Reading the interface between a minibinder and a MaoC-like protein

The starting design is a minibinder of 84 residues that sits against the strands and nearby loops of its target, a bacterial MaoC-like domain-containing protein. All structures and changes in binding described here are computed, and none has been measured.

Target sequence: MTTKAHEAEPRYFSSLRLGEKHVSAGRTVTEADIVLFAGLSGDFNSLHTDDEWVRANTGYRRRIAHGLLVLAMSSGLRTPGLDQLHVLGFLNTERAMVAPTYPGDTLYVTQMITALRPSRSRPGAGIVTIEVETATQDGTVVQRGTDVLLVGGKDES

Starting binder sequence: GKKLDERIYTFPLVNKKGIRLLKLKVIIEEDDLDPGGVLATLTLTMKRKSGKIITRDHKFVFPSIDEVTEAQVKEVASRALDFN

Modelled complex:
Amino acid sequence: MTTKAHEAEPRYFSSLRLGEKHVSAGRTVTEADIVLFAGLSGDFNSLHTDDEWVRANTGYRRRIAHGLLVLAMSSGLRTPGLDQLHVLGFLNTERAMVAPTYPGDTLYVTQMITALRPSRSRPGAGIVTIEVETATQDGTVVQRGTDVLLVGGKDES
Amino acid sequence: GKKLDERIYTFPLVNKKGIRLLKLKVIIEEDDLDPGGVLATLTLTMKRKSGKIITRDHKFVFPSIDEVTEAQVKEVASRALDFN
């Protein structure tokens, strides 16, 4: 039996409650993040790389973060209460991109558990649906959607 | 999935931002993914402190229709209200 004094216990599927709400710490989106994500993704669209093009062709005040970068950051933000979740798989994600994210914006993620579906093939595990809202420091919602995760149970065999 | 029930509630709920729940409509359907489970779509009609009326849906999956009790609906509605 592993003692809790050695490391924190994961949070297993059975401990989750429908309607739990958790809010992350902030993460500031930097220009370096945008440049690195452009390189990682291969997405060098002028929207993300060229302030002069953006000013001339859009209503944005400067280049914006990739929607997929903001999604990735929202997935990685540590949310007290769920940051120890025993995740075995990331099954689905959906996002509506509802407002731009600018360099210098700080993102906060709010998560709410909306479904807990026991696994038939993995006793004690289950499929968890989480409603996600990503907002900036000003309260502007930039993305809304859901994540679907496979969460493990405590091994009792 | 197949519609099983529709309910209307007027719980006197207010969150810490002062958003007041005016009306809750709940549509209960068979869940396509969890045998025996039900999908409850909660439509919250809310009033902000400013007086502005907003409406937002939140979907919850319950293990069975028998678990969609007034107390459980009130619980998740309160959580959804706090989400807004």

The binder's fourth strand runs alongside a target strand, with a backbone hydrogen bond joining binder Val61 to target Thr114. The binder's helix lies over target Leu18, Gly19, Lys21 and Met112, while an acidic binder loop meets target Arg117 and Arg120. Each mutant is compared with the reference, the best design so far, beginning with this one.

Binder Phe83, on the helix, rests against target Lys21, Thr110, Gln111, Met112, Glu131 and Glu133. What happens when F83M replaces its ring with a flexible chain?

Prediction: Computed binding goes up, and this mutant becomes the reference. Met83 still touches target Lys21, Thr110, Met112 and Glu131. It gains no partners, so the benefit may come from an easier fit to the same surface.

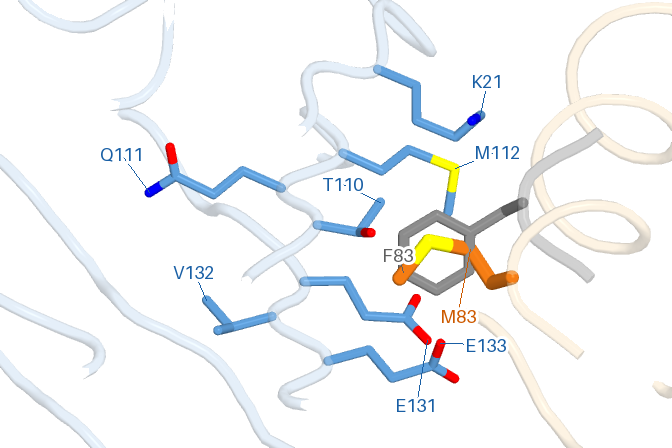
F83M near target Lys21, Thr110, Met112 and Glu131, with the old side chain in gray, the new one in orange and target residues in blue. These views use one predicted model apiece and draw its polar contacts as dashes; the text counts only contacts that most of the models share.

In the binder's loop, Asp31 forms a salt bridge with target Arg117. How does D31N, which keeps the shape and removes the charge, fare?

Prediction: There is a large predicted loss, and the binder can no longer be placed reliably on the target. An amide can hydrogen bond but cannot form a salt bridge, so the negative charge probably matters here.

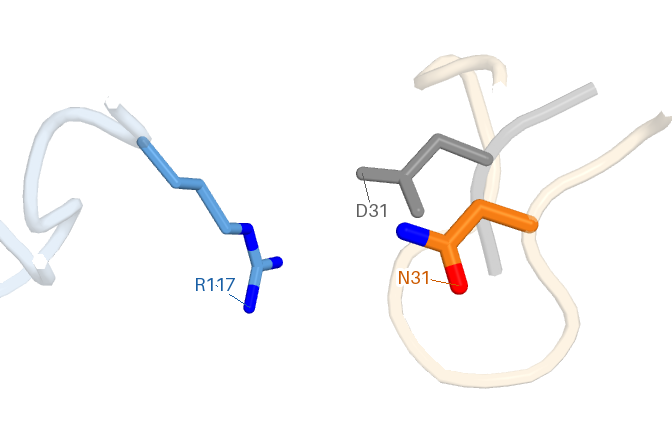
D31N beside target Arg117.

Arg56, on the binder's fourth strand, forms salt bridges with target Glu131 and Glu133 while lying against the like-charged target Arg144. What does R56W do?

Prediction: It is expected to reduce affinity sharply. No dependable arrangement of the complex emerges. Tryptophan removes the repulsion, but a bulky neutral ring is probably a poor partner for the glutamates.

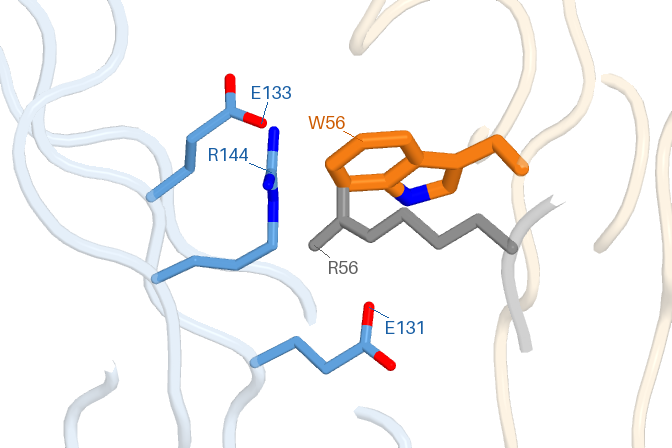
R56W with target Glu131, Glu133 and Arg144.

On the same strand, binder Phe60 nestles against target Leu18, Met112 and Thr114. What follows when F60Y adds a hydroxyl to the ring?

Prediction: Computed binding falls steeply, and the binder's position becomes uncertain. This largely nonpolar patch may offer the hydroxyl neither room nor a suitable hydrogen bond partner.

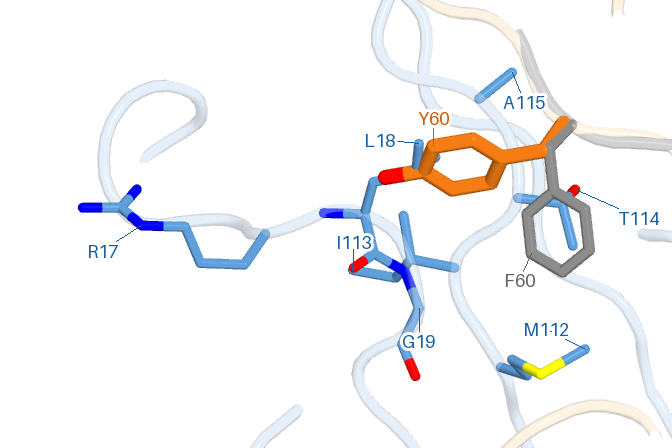
F60Y laid onto the reference pose, with target Leu18, Met112 and Thr114.

Binder His58, also on the fourth strand, hydrogen bonds to target Glu131. How does the longer, positively charged side chain of H58R compare?

Prediction: The mutation is expected to hurt. Arg58 forms a salt bridge with target Glu131, binder Val61 gains a backbone hydrogen bond to target Leu116, and binder Pro63 meets target Pro118. However, binder Arg56 loses its bridges to target Glu131 and Glu133, along with its closeness to target Arg144. The new arginine seems to displace a more valuable one.

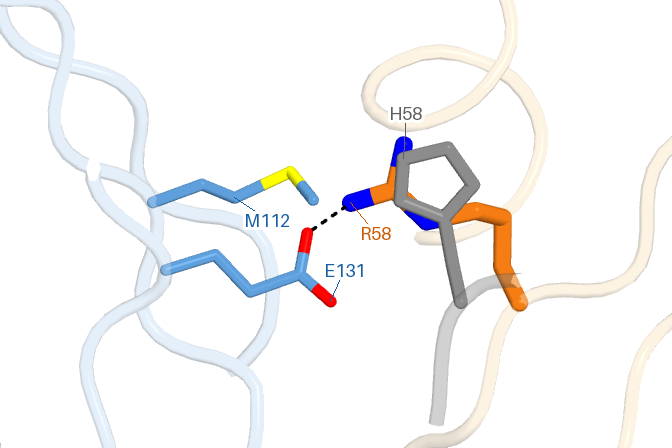
H58R with target Met112 and Glu131.

Binder Asp34, in the loop, leans on target Arg117 without forming a salt bridge. What comes of making it nonpolar with D34L?

Prediction: This is predicted to impair binding. Leu34 touches the same arginine, so the contacts alone do not explain it. An acid may be attracted to this positive region even without a direct bridge.

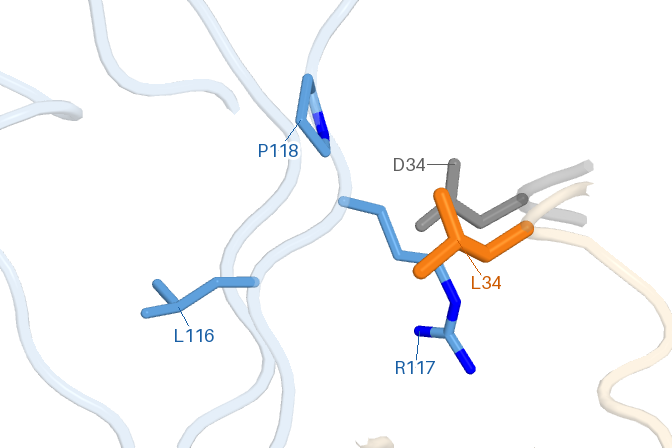
D34L near target Leu116, Arg117 and Pro118.

From the helix, binder Arg79 touches target Gly19 and hydrogen bonds to its backbone. Which way does R79Y move binding?

Prediction: Computed binding goes down. Tyr79 lies against target Leu18 and Gly19, but the hydrogen bond is gone and binder Val76 loses contact with target Leu18. The ring's packing apparently does not repay those losses.

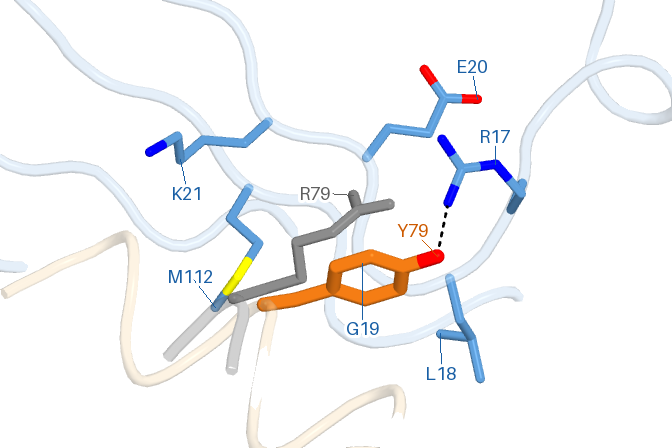
R79Y with target Leu18, Gly19 and Lys21.

Return to binder Phe60 and its patch of target Leu18, Met112 and Thr114. What if F60N puts a small amide there?

Prediction: A large loss is predicted, with no trustworthy placement of the binder. Asparagine is likely too short and too polar to cover the surface that the ring buries.

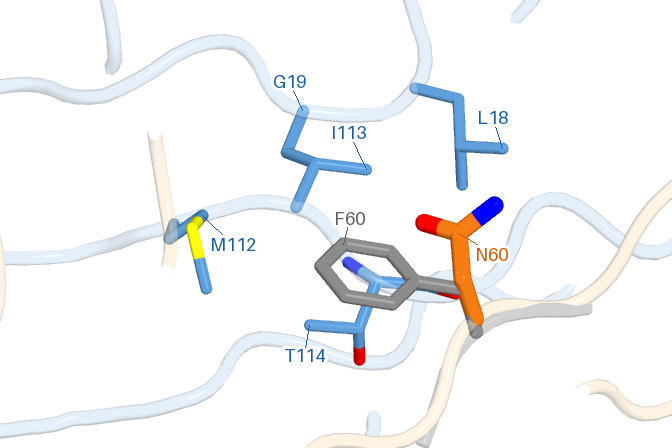
F60N laid onto the reference pose, near target Leu18, Met112 and Thr114.

Binder Val61 makes the backbone hydrogen bond to target Thr114 and touches target Ala115 and Arg117. What is the effect of enlarging it with V61F?

Prediction: The mutation is expected to reduce affinity. The modelled complex is too uncertain to read contacts from. Valine favors strands, and a bulky ring may disturb the close pairing of the backbones.

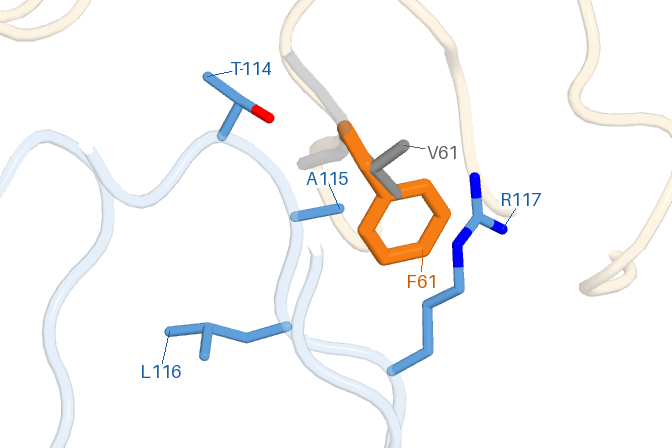
V61F alongside target Thr114, Ala115 and Arg117.

Binder Gly37 sits in a loop and has no steady contact with the target. What happens when G37Y gives it a large aromatic side chain?

Prediction: The result is a large predicted gain, and G37Y joins F83M in the reference. Tyr37 only grazes target Leu116 and Pro118, which seems too little to explain the change. Meanwhile, binder Asp34 goes from simply touching target Arg117 to forming a salt bridge with it. Replacing a flexible glycine may settle the loop in a shape that presents this acid better.

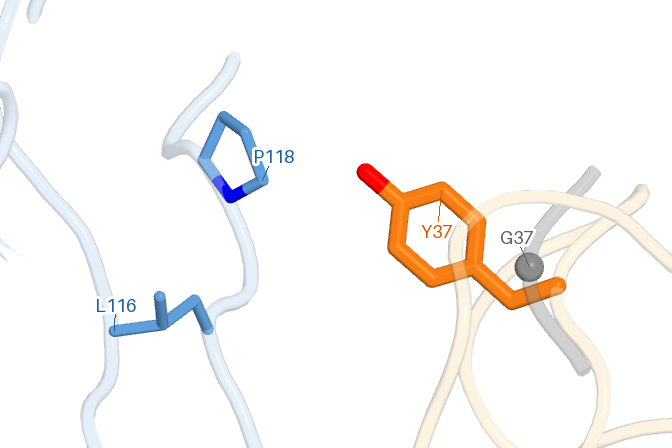
G37Y with target Leu116 and Pro118.

Binder Asp82, on the helix, lies against target Lys21. How does reversing its charge with D82K turn out?

Prediction: It is expected to hurt binding. Lys82 still touches target Lys21, but the neighbors are now both positive, which probably turns an attraction into a repulsion.

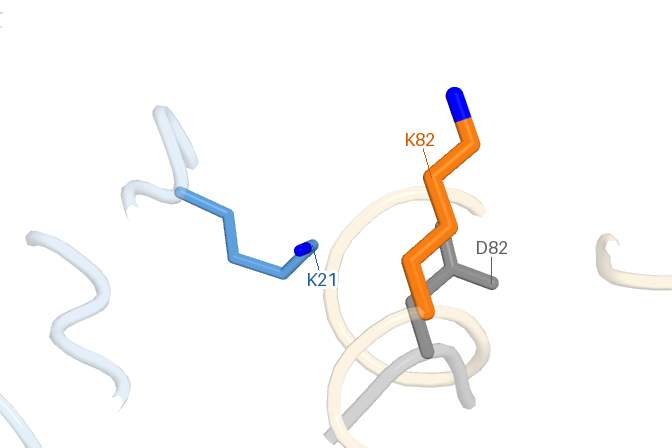
D82K beside target Lys21.

Binder Met83 contacts target Lys21, Thr110, Met112 and Glu131. What does M83H do at this helix position?

Prediction: Computed binding drops. His83 keeps the other partners but loses target Lys21. Together with the phenylalanine comparison, this suggests that a flexible nonpolar chain fits here better than a rigid ring.

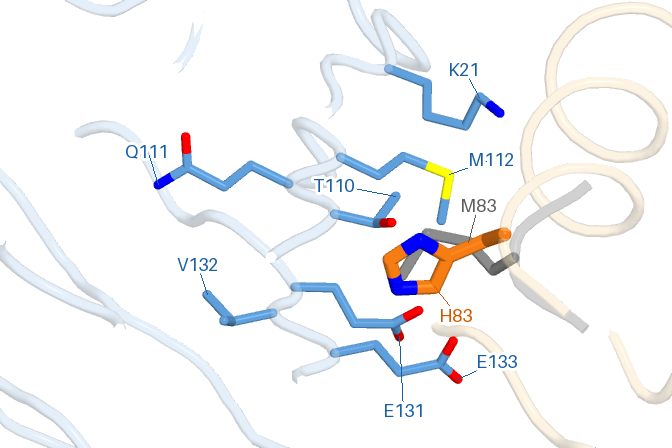
M83H among target Lys21, Thr110, Met112 and Glu131.

In the binder's loop, Asp34 now forms a salt bridge with target Arg117. What if D34E keeps the charge and lengthens the side chain by a carbon?

Prediction: A loss in affinity is predicted. Glu34 pairs with target Arg120 instead of Arg117. Considering the leucine mutant too, the position seems to depend on both negative charge and short reach.

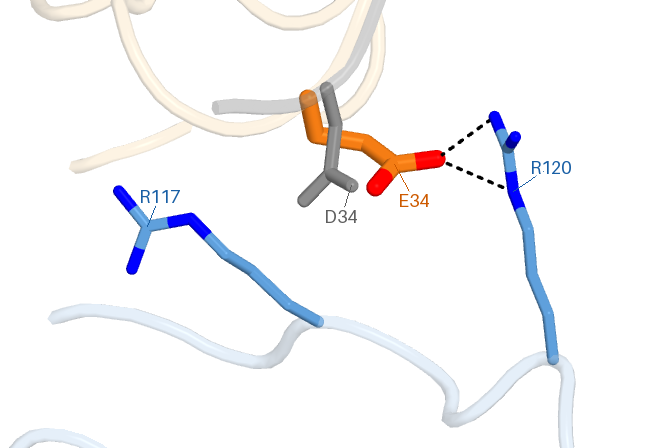
D34E with target Arg117 and Arg120.

Glutamine reaches farther than asparagine. How does F60Q fare where binder Phe60 meets the target patch around Met112 and Thr114?

Prediction: It is predicted to impair binding severely, and the binder finds no well-defined seat. Every replacement tried here adds a polar group, which suggests that the patch is best covered by a wholly nonpolar side chain.

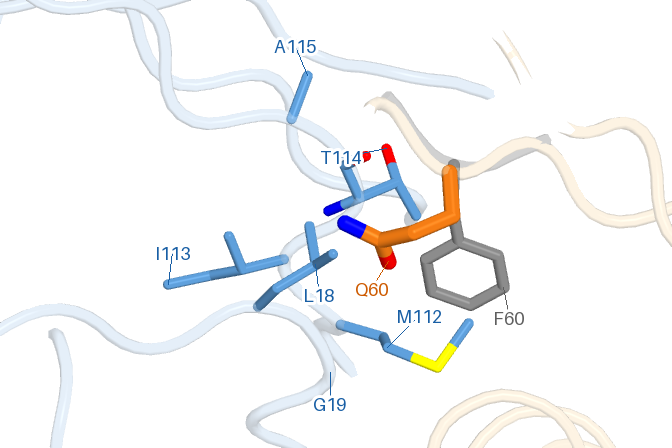
F60Q laid onto the reference pose, beside target Leu18, Met112 and Thr114.

Binder Phe62, on the fourth strand, rests on target Leu18. What follows from F62I, which is smaller but still hydrophobic?

Prediction: Computed binding goes down. Ile62 hardly reaches target Leu18, and binder Arg79 loses its hydrogen bond to the backbone of target Gly19. The ring's reach probably matters as well as its nonpolar character.

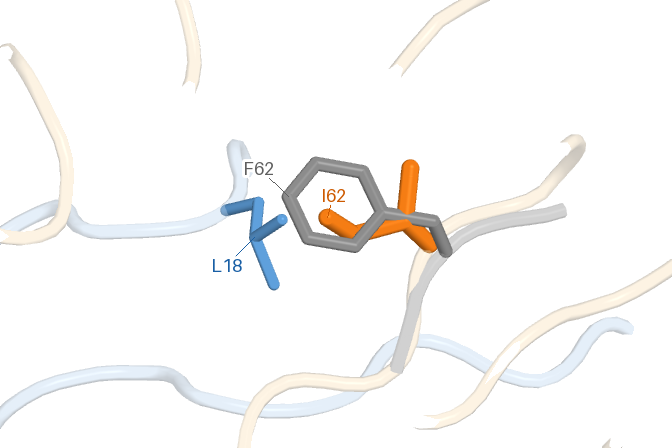
F62I next to target Leu18.

Binder Arg56 bridges to target Glu131 and Glu133 but sits close to target Arg144. Which way does the charge reversal R56E tip the balance?

Prediction: The reversal is expected to reduce affinity. Glu56 forms a salt bridge with target Arg144, but the glutamate bridges disappear and binder Min83 loses target Lys21. As with tryptophan, giving up the glutamates seems to cost more than relieving the repulsion returns.

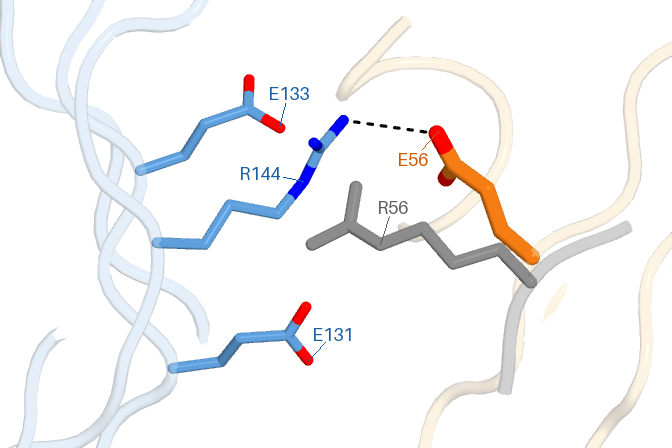
R56E among target Glu131, Glu133 and Arg144.

Binder Arg79 touches target Gly19 and donates a hydrogen bond to its backbone. What happens when R79P puts a proline at this point in the helix?

Prediction: The mutation is expected to enhance affinity and is carried into the reference. The hydrogen bond is lost, but Pro79 fits against target Gly19, Lys21 and Met112, and binder Ala80 now reaches target Met112. Proline often disrupts helices, yet here its compact ring may allow a closer approach than arginine or tyrosine does.

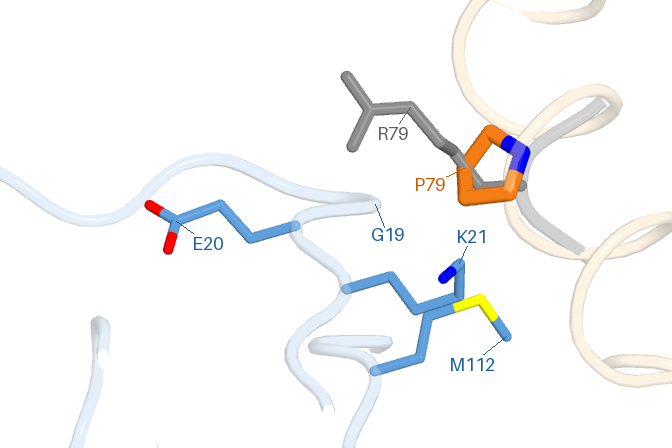
R79P with target Gly19, Lys21 and Met112.

Farther along the helix, binder Asp82 still touches target Lys21. How does the uncharged side chain of D82L compare?

Prediction: It brings a predicted loss, although Leu82 stays against target Lys21 and binder Met83 gains contact with target Glu133. Both lysine and leucine fall short of aspartate, which points to a benefit from negative charge beside the target's lysine.

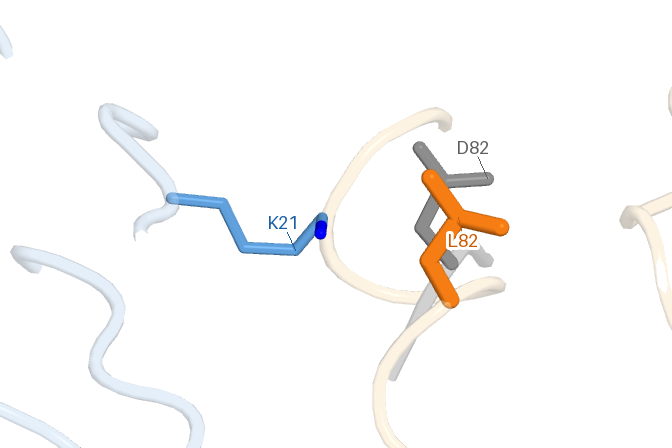
D82L beside target Lys21.

The best design of the series carries F83M, G37Y and R79P. It is predicted to bind far better than the starting design, and its interface is modelled with confidence.

Final binder sequence: GKKLDERIYTFPLVNKKGIRLLKLKVIIEEDDLDPGYVLATLTLTMKRKSGKIITRDHKFVFPSIDEVTEAQVKEVASPALDMN

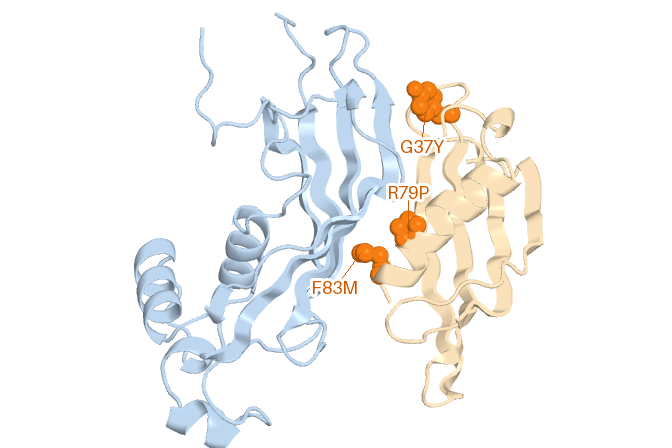
The whole final complex, with the target in pale blue, the binder in pale orange and the side chains that differ from the start as orange spheres.

What does this target want from a binder? The predictions favor a strand that pairs with the backbone of target Thr114, with a compact valine at binder position 61. On either side, they favor binder Phe60 over target Met112 and Thr114, and binder Phe62 on target Leu18. Around this nonpolar center they favor complementary charges and hydrogen bonds: binder Asp31 and Asp34 facing target Arg117, with Asp34 also reaching target Arg120; binder Arg56 facing target Glu131 and Glu133, with binder His58 alongside; and binder Asp82 next to target Lys21.

On the binder's helix, the predictions favor a compact proline at 79 and a flexible methionine at 83, both against target Met112. In its loop they favor tyrosine over glycine at 37, perhaps more for loop shape than for direct contact. They weigh most heavily against polar groups at binder position 60, losing the charge at 31 and a bulky neutral ring at 56. They also discourage extra bulk at 61, a shorter side chain at 62, removing the acid at 34 or 82, and new salt bridges made at the expense of existing ones.